The target is the glutathione-dependent formaldehyde-activating protein GFA from Alphaproteobacteria.

Target sequence: MYETITGTENKYFDGGCHCGAVRFRLIGPLTPLLICHCDDCRRISGTSWAATSVPDHCFKITSSSDALRWYDSSSWAKRGFCNVCGSCMFYSMNGEGRISIAPGVLDDNDMLRVRGQIFAISHPLWCKPDPDVPHLDDFFKP

Starting minibinder: NAYRDFLIRFHLRMIPEVARGIRSGTTSKRDAMHRLGMYYTRAVELGDEETQRAARAVMREVLSR

Folding the sequences together gives this model.
């Protein structure tokens, strides 16, 4: 179905925000990371946004606190963050039935690898795209 | 696979809505490009070439305006 990371099938992947008020579990398989360099992702996260994703039914909040908040970043998408420490953790497109997770909030993220990047032309001078990571979007060429 | 088919239909249904929003002036260029980019990334993850082409076609329209 989705391109997935070998060896992540049927495994649990735990994670959480910096302060621990939001904890979650993913059920694999996990998708390879895609990196977005667009302005909206940069303003939300402070830098380029990388994410793996799972179906909604493979994602569960495991903490008991109500620190997880959702910001409606547009009419079609929302961002999940911890309202105590500010960690920007999740992204969801309304009605899609999938959730995207920033790799930095997974407890063990060494198996994740980058597949590609989009909107690389929109990068600021201080945040250059890795030249070894494929650009998946060449649709801006004449 | 029924799940893959649902995702493809969802993305393909949403892409024309972005085009309508741009044509009607209810969607900014910035929001349209971001939204299409996200549908494009999902299509890449699925190996869904039809949705990739559809998203790119609308992106070209947005950029020409």
């Amino acid at each position: 179905m989705y391109e997935t990371i070998t060896g992540t099938e049927n495994k649990y992947f735990d994670g959480g925000c910096h302060c621990g008020a939001v904890r979650f579990r993913l059920i694999g398989p996990l998708t390879p990371l895609l990196i977005c360099h667009c302005d909206d992702c940069r303003r939300i996260s402070g830098t380029s946004w990388a994410a793996t994703s799972v179906p909604d039914h493979c994602f569960k909040i495991t903490s008991s606190s109500d620190a997880l908040r959702w910001y409606d970043s547009s009419s079609w998408a929302k961002r999940g963050f911890c309202n105590v420490c500010g960690s920007c953790m999740f992204y969801s497109m309304n009605g899609e039935g999938r959730i995207s997770i920033a790799p930095g909030v997974l407890d063990d993220n060494d198996m994740l690898r980058v597949r590609g990047q989009i909107f690389a032309i929109s990068h600021p001078l201080w945040c250059k795209p890795d030249p070894d990571v494929p650009h998946l979007d060449d649709f801006f060429k004449p | 696979n029924a799940y893959r088919d649902f995702l493809i239909r969802f993305h393909l249904r949403m892409i024309p809505e972005v085009a309508r929003g741009i044509r009607s002036g209810t969607t900014s260029k910035r929001d349209a490009m971001h939204r299409l980019g996200m549908y494009y990334t999902r299509a890449v993850e699925l190996g869904d070439e039809e949705t990739q082409r559809a998203a790119r076609a609308v992106m070209r329209e947005v950029l020409s305006r």

All structures and binding effects here are predictions, not measurements, and may be mistaken.

The first step, Y3F in binder helix 1, ranks worse than the starting design, which remains the baseline. Tyr3 rests against target Pro55 and hydrogen-bonds to Arg98, whereas phenylalanine contacts His57 instead. Losing the hydroxyl may account for the cost.

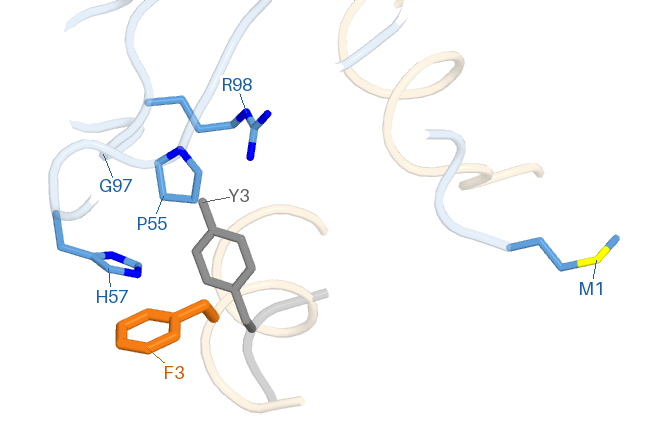
Y3F, with the old side chain in gray, the new in orange, and target residues including Pro55, His57 and Arg98 in blue. Only one of the repeated predictions is pictured each time, with dashes for its possible hydrogen bonds; the text follows the consensus of the predictions, so the two can differ.

L7R, in the same helix, ranks about level and is not kept. Leu7 lies against target Tyr2 and Arg98, while arginine only grazes Glu96 and Gly97. Binder Tyr3 loses its contacts, but new ones, including a hydrogen bond from binder Glu45 to target Thr31, may compensate.

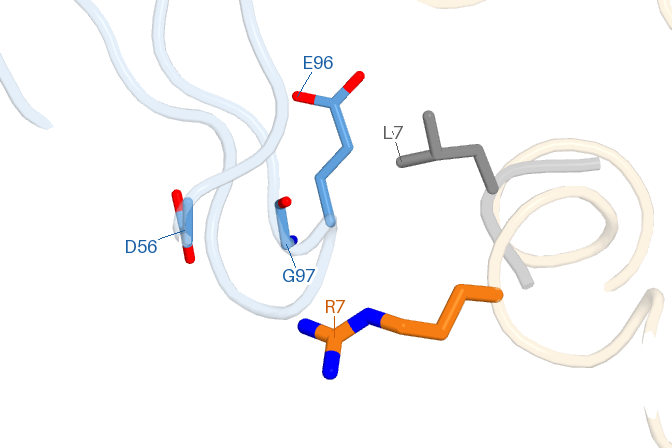
L7R near target Glu96 and Gly97, with the old binder overlaid on the new pose.

Together, R30L and M38R in helix 2 come out behind in the prediction. Leucine gives up the salt bridge from binder Arg30 to target Asp40. Met38 sits among target Cys36, Trp76, Tyr91 and Met93; arginine loses Met93 and brings a positive charge near target Arg79. Either replacement could be responsible.

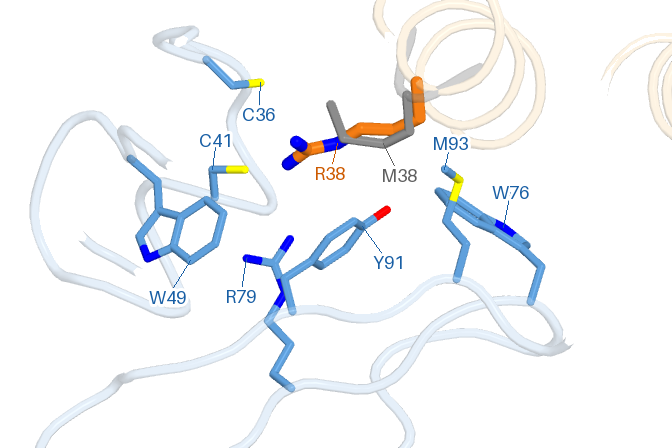
M38R among target Cys36, Trp76, Arg79, Tyr91 and Met93.

Y39W is expected to reduce affinity sharply. Binder Tyr39 leans on target Met93, and with tryptophan the complex cannot be placed reliably. The larger ring may not fit, though no contacts are available to confirm this.

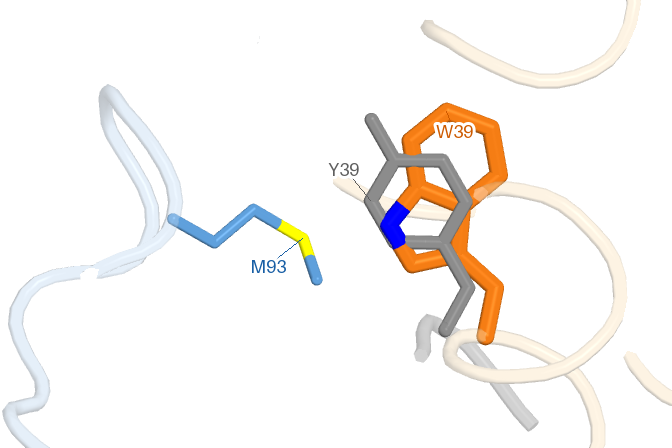
Y39W beside target Met93.

Pairing G37A with E45Q leaves the ranking essentially unchanged, and neither is retained. Alanine turns a marginal contact with target Phe119 into a closer one. Glutamine preserves the Leu34 contact and the backbone hydrogen bond to target Glu3, and adds Tyr2, but drops the hydrogen bond to Ser53.

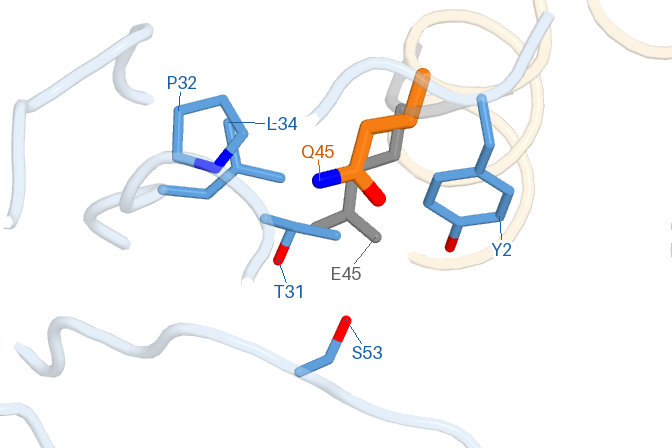
E45Q with target Tyr2, Leu34 and Ser53.

H34P ranks worse. Binder His34 touches target Cys38, Asp40 and Trp76 and hydrogen-bonds to Asp40. Proline keeps only a contact with Asp40, and the bond from binder Asp31 to target Trp76 also disappears. Proline cannot donate a hydrogen bond and probably strains helix 2.

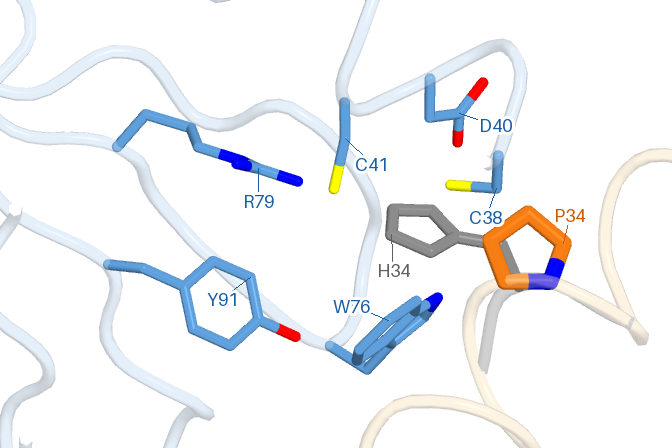
H34P with target Cys38, Asp40 and Trp76.

The next step, V44L, makes no appreciable predicted difference and is set aside. Binder Val44 just brushes target Arg115 and Leu136. The longer leucine settles against Leu136, but this extra hydrophobic contact apparently adds little.

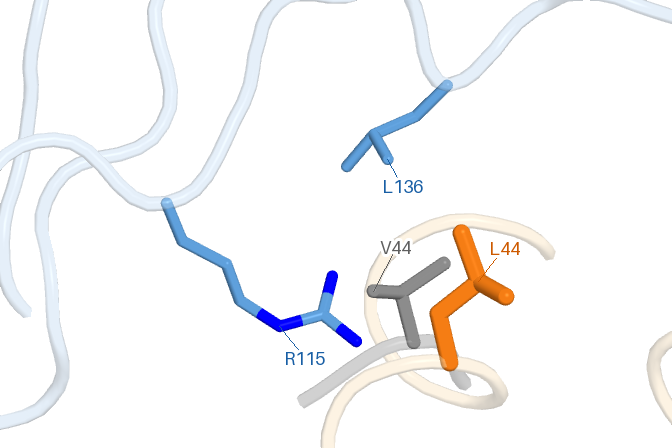
V44L near target Arg115 and Leu136.

L7F with M59I also ranks alongside the baseline and is dropped. Phenylalanine trades target Tyr2 and Arg98 for Glu96 and Gly97, while isoleucine in helix 3 maintains the contact with target Phe139. Binder Tyr3 and Arg30 lose their contacts as His11, Val44 and Glu45 gain some, so the changes may cancel.

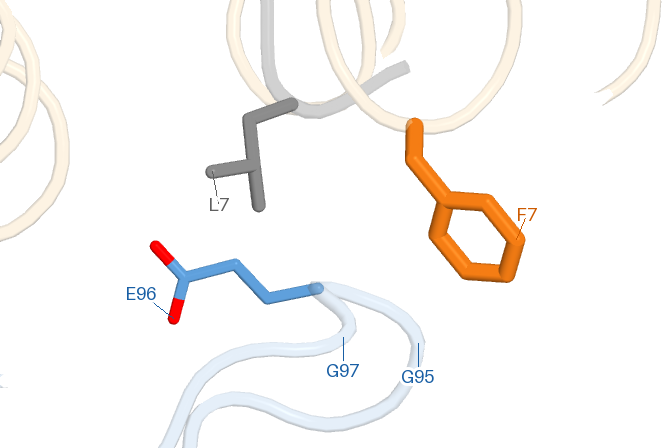
L7F near target Gly95, Glu96 and Gly97, with the old binder overlaid on the new pose.

The combination of Y3Q and R42Y comes out behind in the prediction. Binder Arg42, in helix 2, lies against target Met93, forms a salt bridge with Glu96 and hydrogen-bonds to Ser100, despite the like charge of nearby Arg98. Tyrosine cannot supply that salt bridge, and glutamine removes the ring that meets target Pro55. The resulting pose is too uncertain to assign the cause.

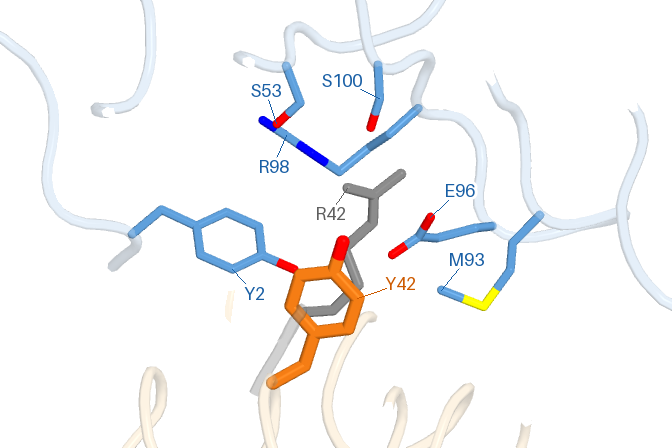
R42Y with target Met93, Glu96, Arg98 and Ser100.

R42Y, now with L63M, again ranks worse. No dependable pose shows whether methionine preserves the contact between binder Leu63 and target Phe140. The shared loss of Arg42 is the natural suspect, although neither step isolates it.

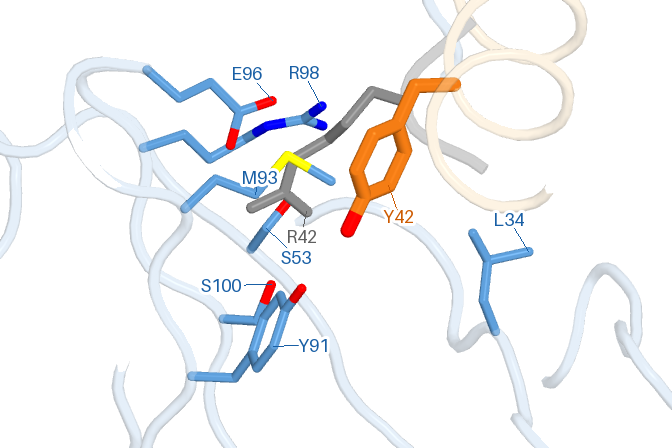
R42Y among target Tyr91, Met93, Glu96 and Ser100.

Y39F and Y40W together are expected to reduce affinity. The original binder tyrosines cover target Met93 and the Leu136 and Phe139 patch, respectively. Both positions stay aromatic, yet the placement becomes unreliable, leaving open whether the missing hydroxyls or the added bulk matter.

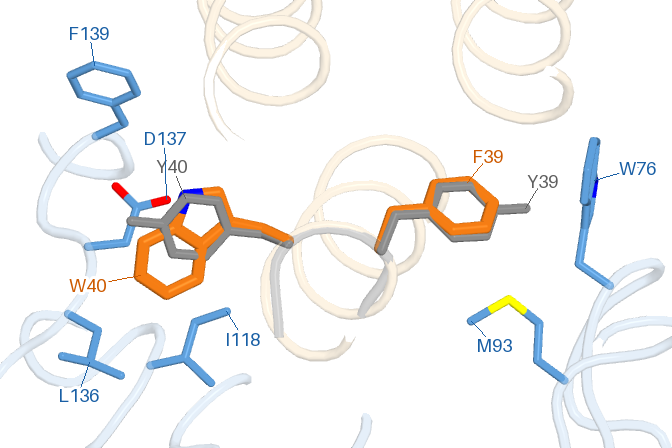
Y39F and Y40W near target Met93, Leu136 and Phe139.

E45D with R60V falls behind in the prediction. The shorter aspartate gains target Tyr2 and a salt bridge with Arg115, but no longer reaches Leu34 or Ser53. Valine in helix 3 loses a faint contact with target Phe139. Reduced reach at position 45 is a possible explanation.

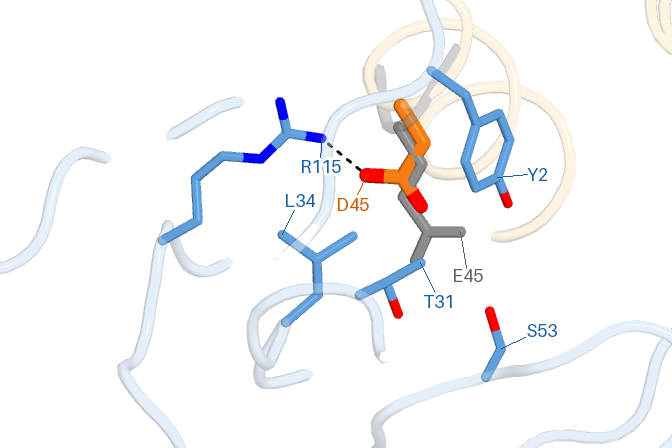
E45D with target Tyr2, Leu34, Ser53 and Arg115.

The baseline also stands against M38L with E45W, which ranks worse. Leucine retains target Trp76, Tyr91 and Met93 but loses Cys36. Tryptophan spreads across target Glu3, Pro32, Leu34, Arg115 and Leu136, yet forfeits both hydrogen bonds of binder Glu45. The broader contact does not appear to offset the combined losses.

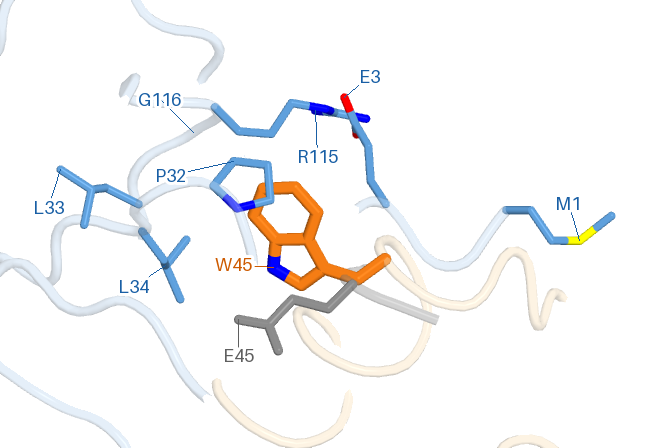
E45W among target Glu3, Pro32, Leu34 and Arg115.

F6V has no clear effect on predicted affinity and is not adopted. Binder Phe6 only skims target Gly95 and Glu96, and valine makes no consistent contact, suggesting that the ring contributes little.

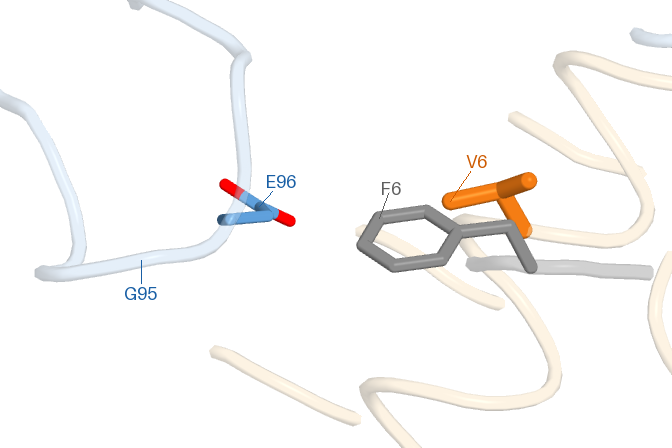
F6V near target Gly95 and Glu96.

F6H with L7Q ranks far better and becomes the baseline. Histidine remains as peripheral as phenylalanine. Glutamine lies against target Glu96 and Arg98 and hydrogen-bonds to Arg98 and the Gly97 backbone. Its neutral amide, both donor and acceptor, plausibly suits this polar loop better than leucine, arginine or phenylalanine, although the two replacements are not tested separately.

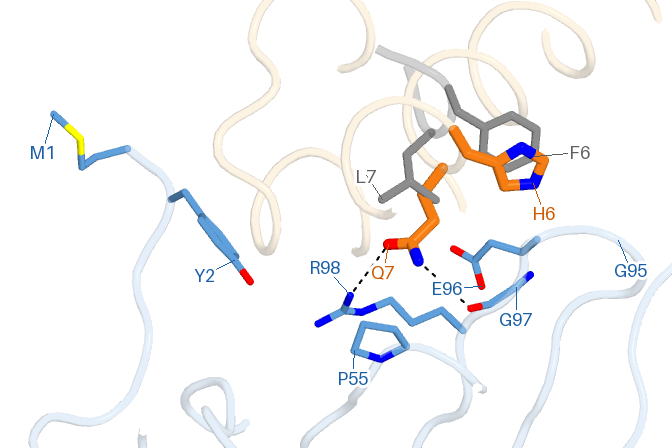
F6H and L7Q beside target Gly95, Glu96, Gly97 and Arg98.

Added to that baseline, L63R is expected to enhance affinity and is carried forward. Binder Leu63 makes a hydrophobic contact with target Phe140, whereas arginine hydrogen-bonds to the backbone of Phe139. A long donor side chain seems well suited to reaching the main chain near the target's C-terminus.

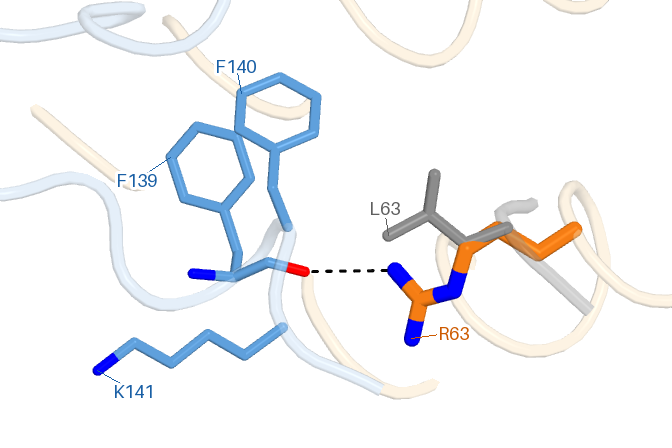
L63R with target Phe139, Phe140 and Lys141.

R30L on its own ranks worse. In the current baseline, binder Arg30 forms its salt bridge with target Asp39, and leucine finds no lasting partner. The hydrogen bond from binder His34 to target Asp40 is also lost, as in the earlier step containing R30L. This acidic patch appears to favor a positive charge.

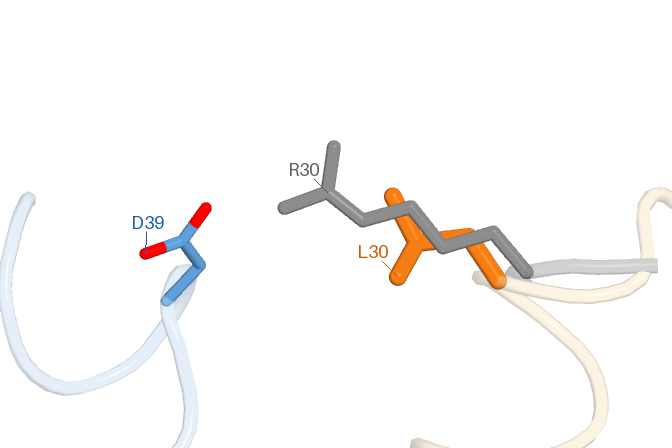
R30L near target Asp39.

T41W comes out far behind in the prediction. Binder Thr41, in helix 2, touches target Ile118, and tryptophan adds Leu34 and Cys36. However, binder Arg30 loses its salt bridge, and Tyr3 and His34 each lose a contact, suggesting that the bulky ring disturbs how the binder sits.

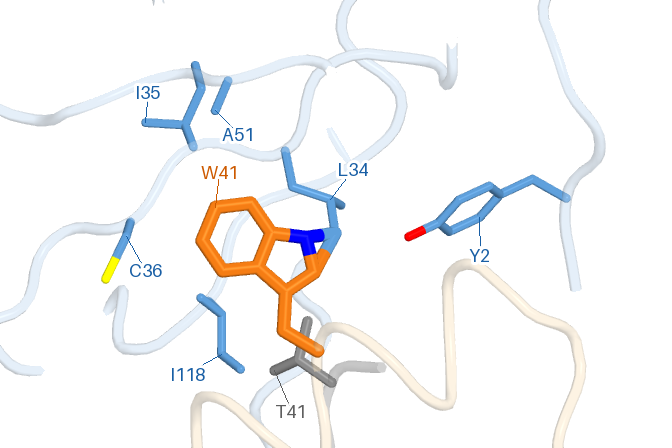
T41W among target Leu34, Cys36 and Ile118.

With R42W, a large reduction in affinity is expected. Tryptophan meets target Tyr2, Leu34 and Arg98 but abandons Met93, the Glu96 salt bridge and the Ser100 hydrogen bond. Binder Met38 also loses target Tyr91 and Ile118. Consistent with the tyrosine steps, an aromatic ring seems unable to replace the polar interactions of arginine.

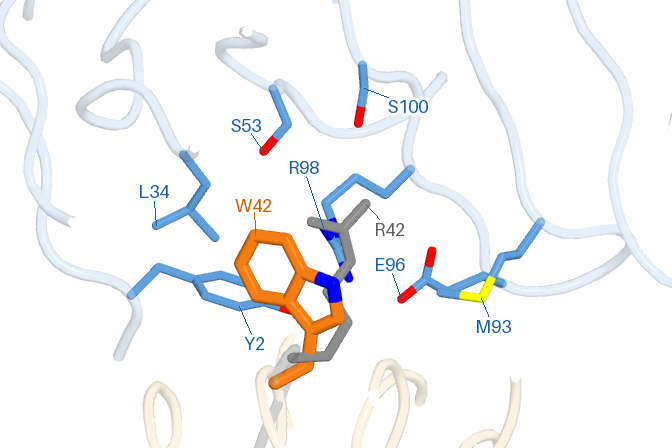
R42W with target Tyr2, Met93, Glu96, Arg98 and Ser100.

The best design overall carries F6H, L7Q and L63R. It ranks far better than the start, and its interface is predicted with confidence. In this model, binder Gln7 hydrogen-bonds to target Tyr2 and the Glu96 backbone, so its exact partners vary between predictions.

Final sequence: NAYRDHQIRFHLRMIPEVARGIRSGTTSKRDAMHRLGMYYTRAVELGDEETQRAARAVMREVRSR

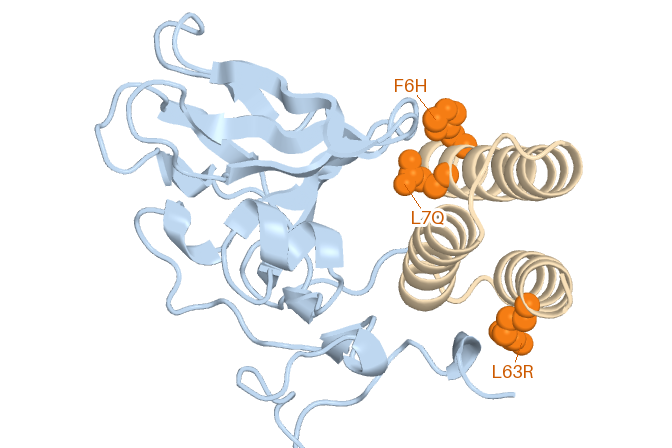
The final complex, with the target in pale blue, the binder in pale orange and the replaced side chains as orange spheres.

The predictions favor a binder whose helix 2 carries most of the interface. Binder Arg30 and His34 provide charge and hydrogen bonding at target Asp39 and Asp40, and Arg42 pairs with target Glu96 and Ser100. Between them, the flexible, nonpolar Met38 fits against target Trp76, Tyr91 and Met93, with tyrosines at binder positions 39 and 40 and a small residue at 41. Position 45 appears to suit glutamate or glutamine.

On the flanks, the predictions favor hydrogen-bonding side chains: binder Tyr3 and Gln7, the latter tested with His6, at the target loop around Glu96 to Arg98, and Arg63 at the backbone of target Phe139. Binder positions 6 and 44 tolerate the replacements tried. The changes to avoid are tryptophan at 39, 41 or 42, proline at 34, leucine at 30 and phenylalanine at 3. Against this target, well-placed polar groups generally fare better in the predictions than added bulk.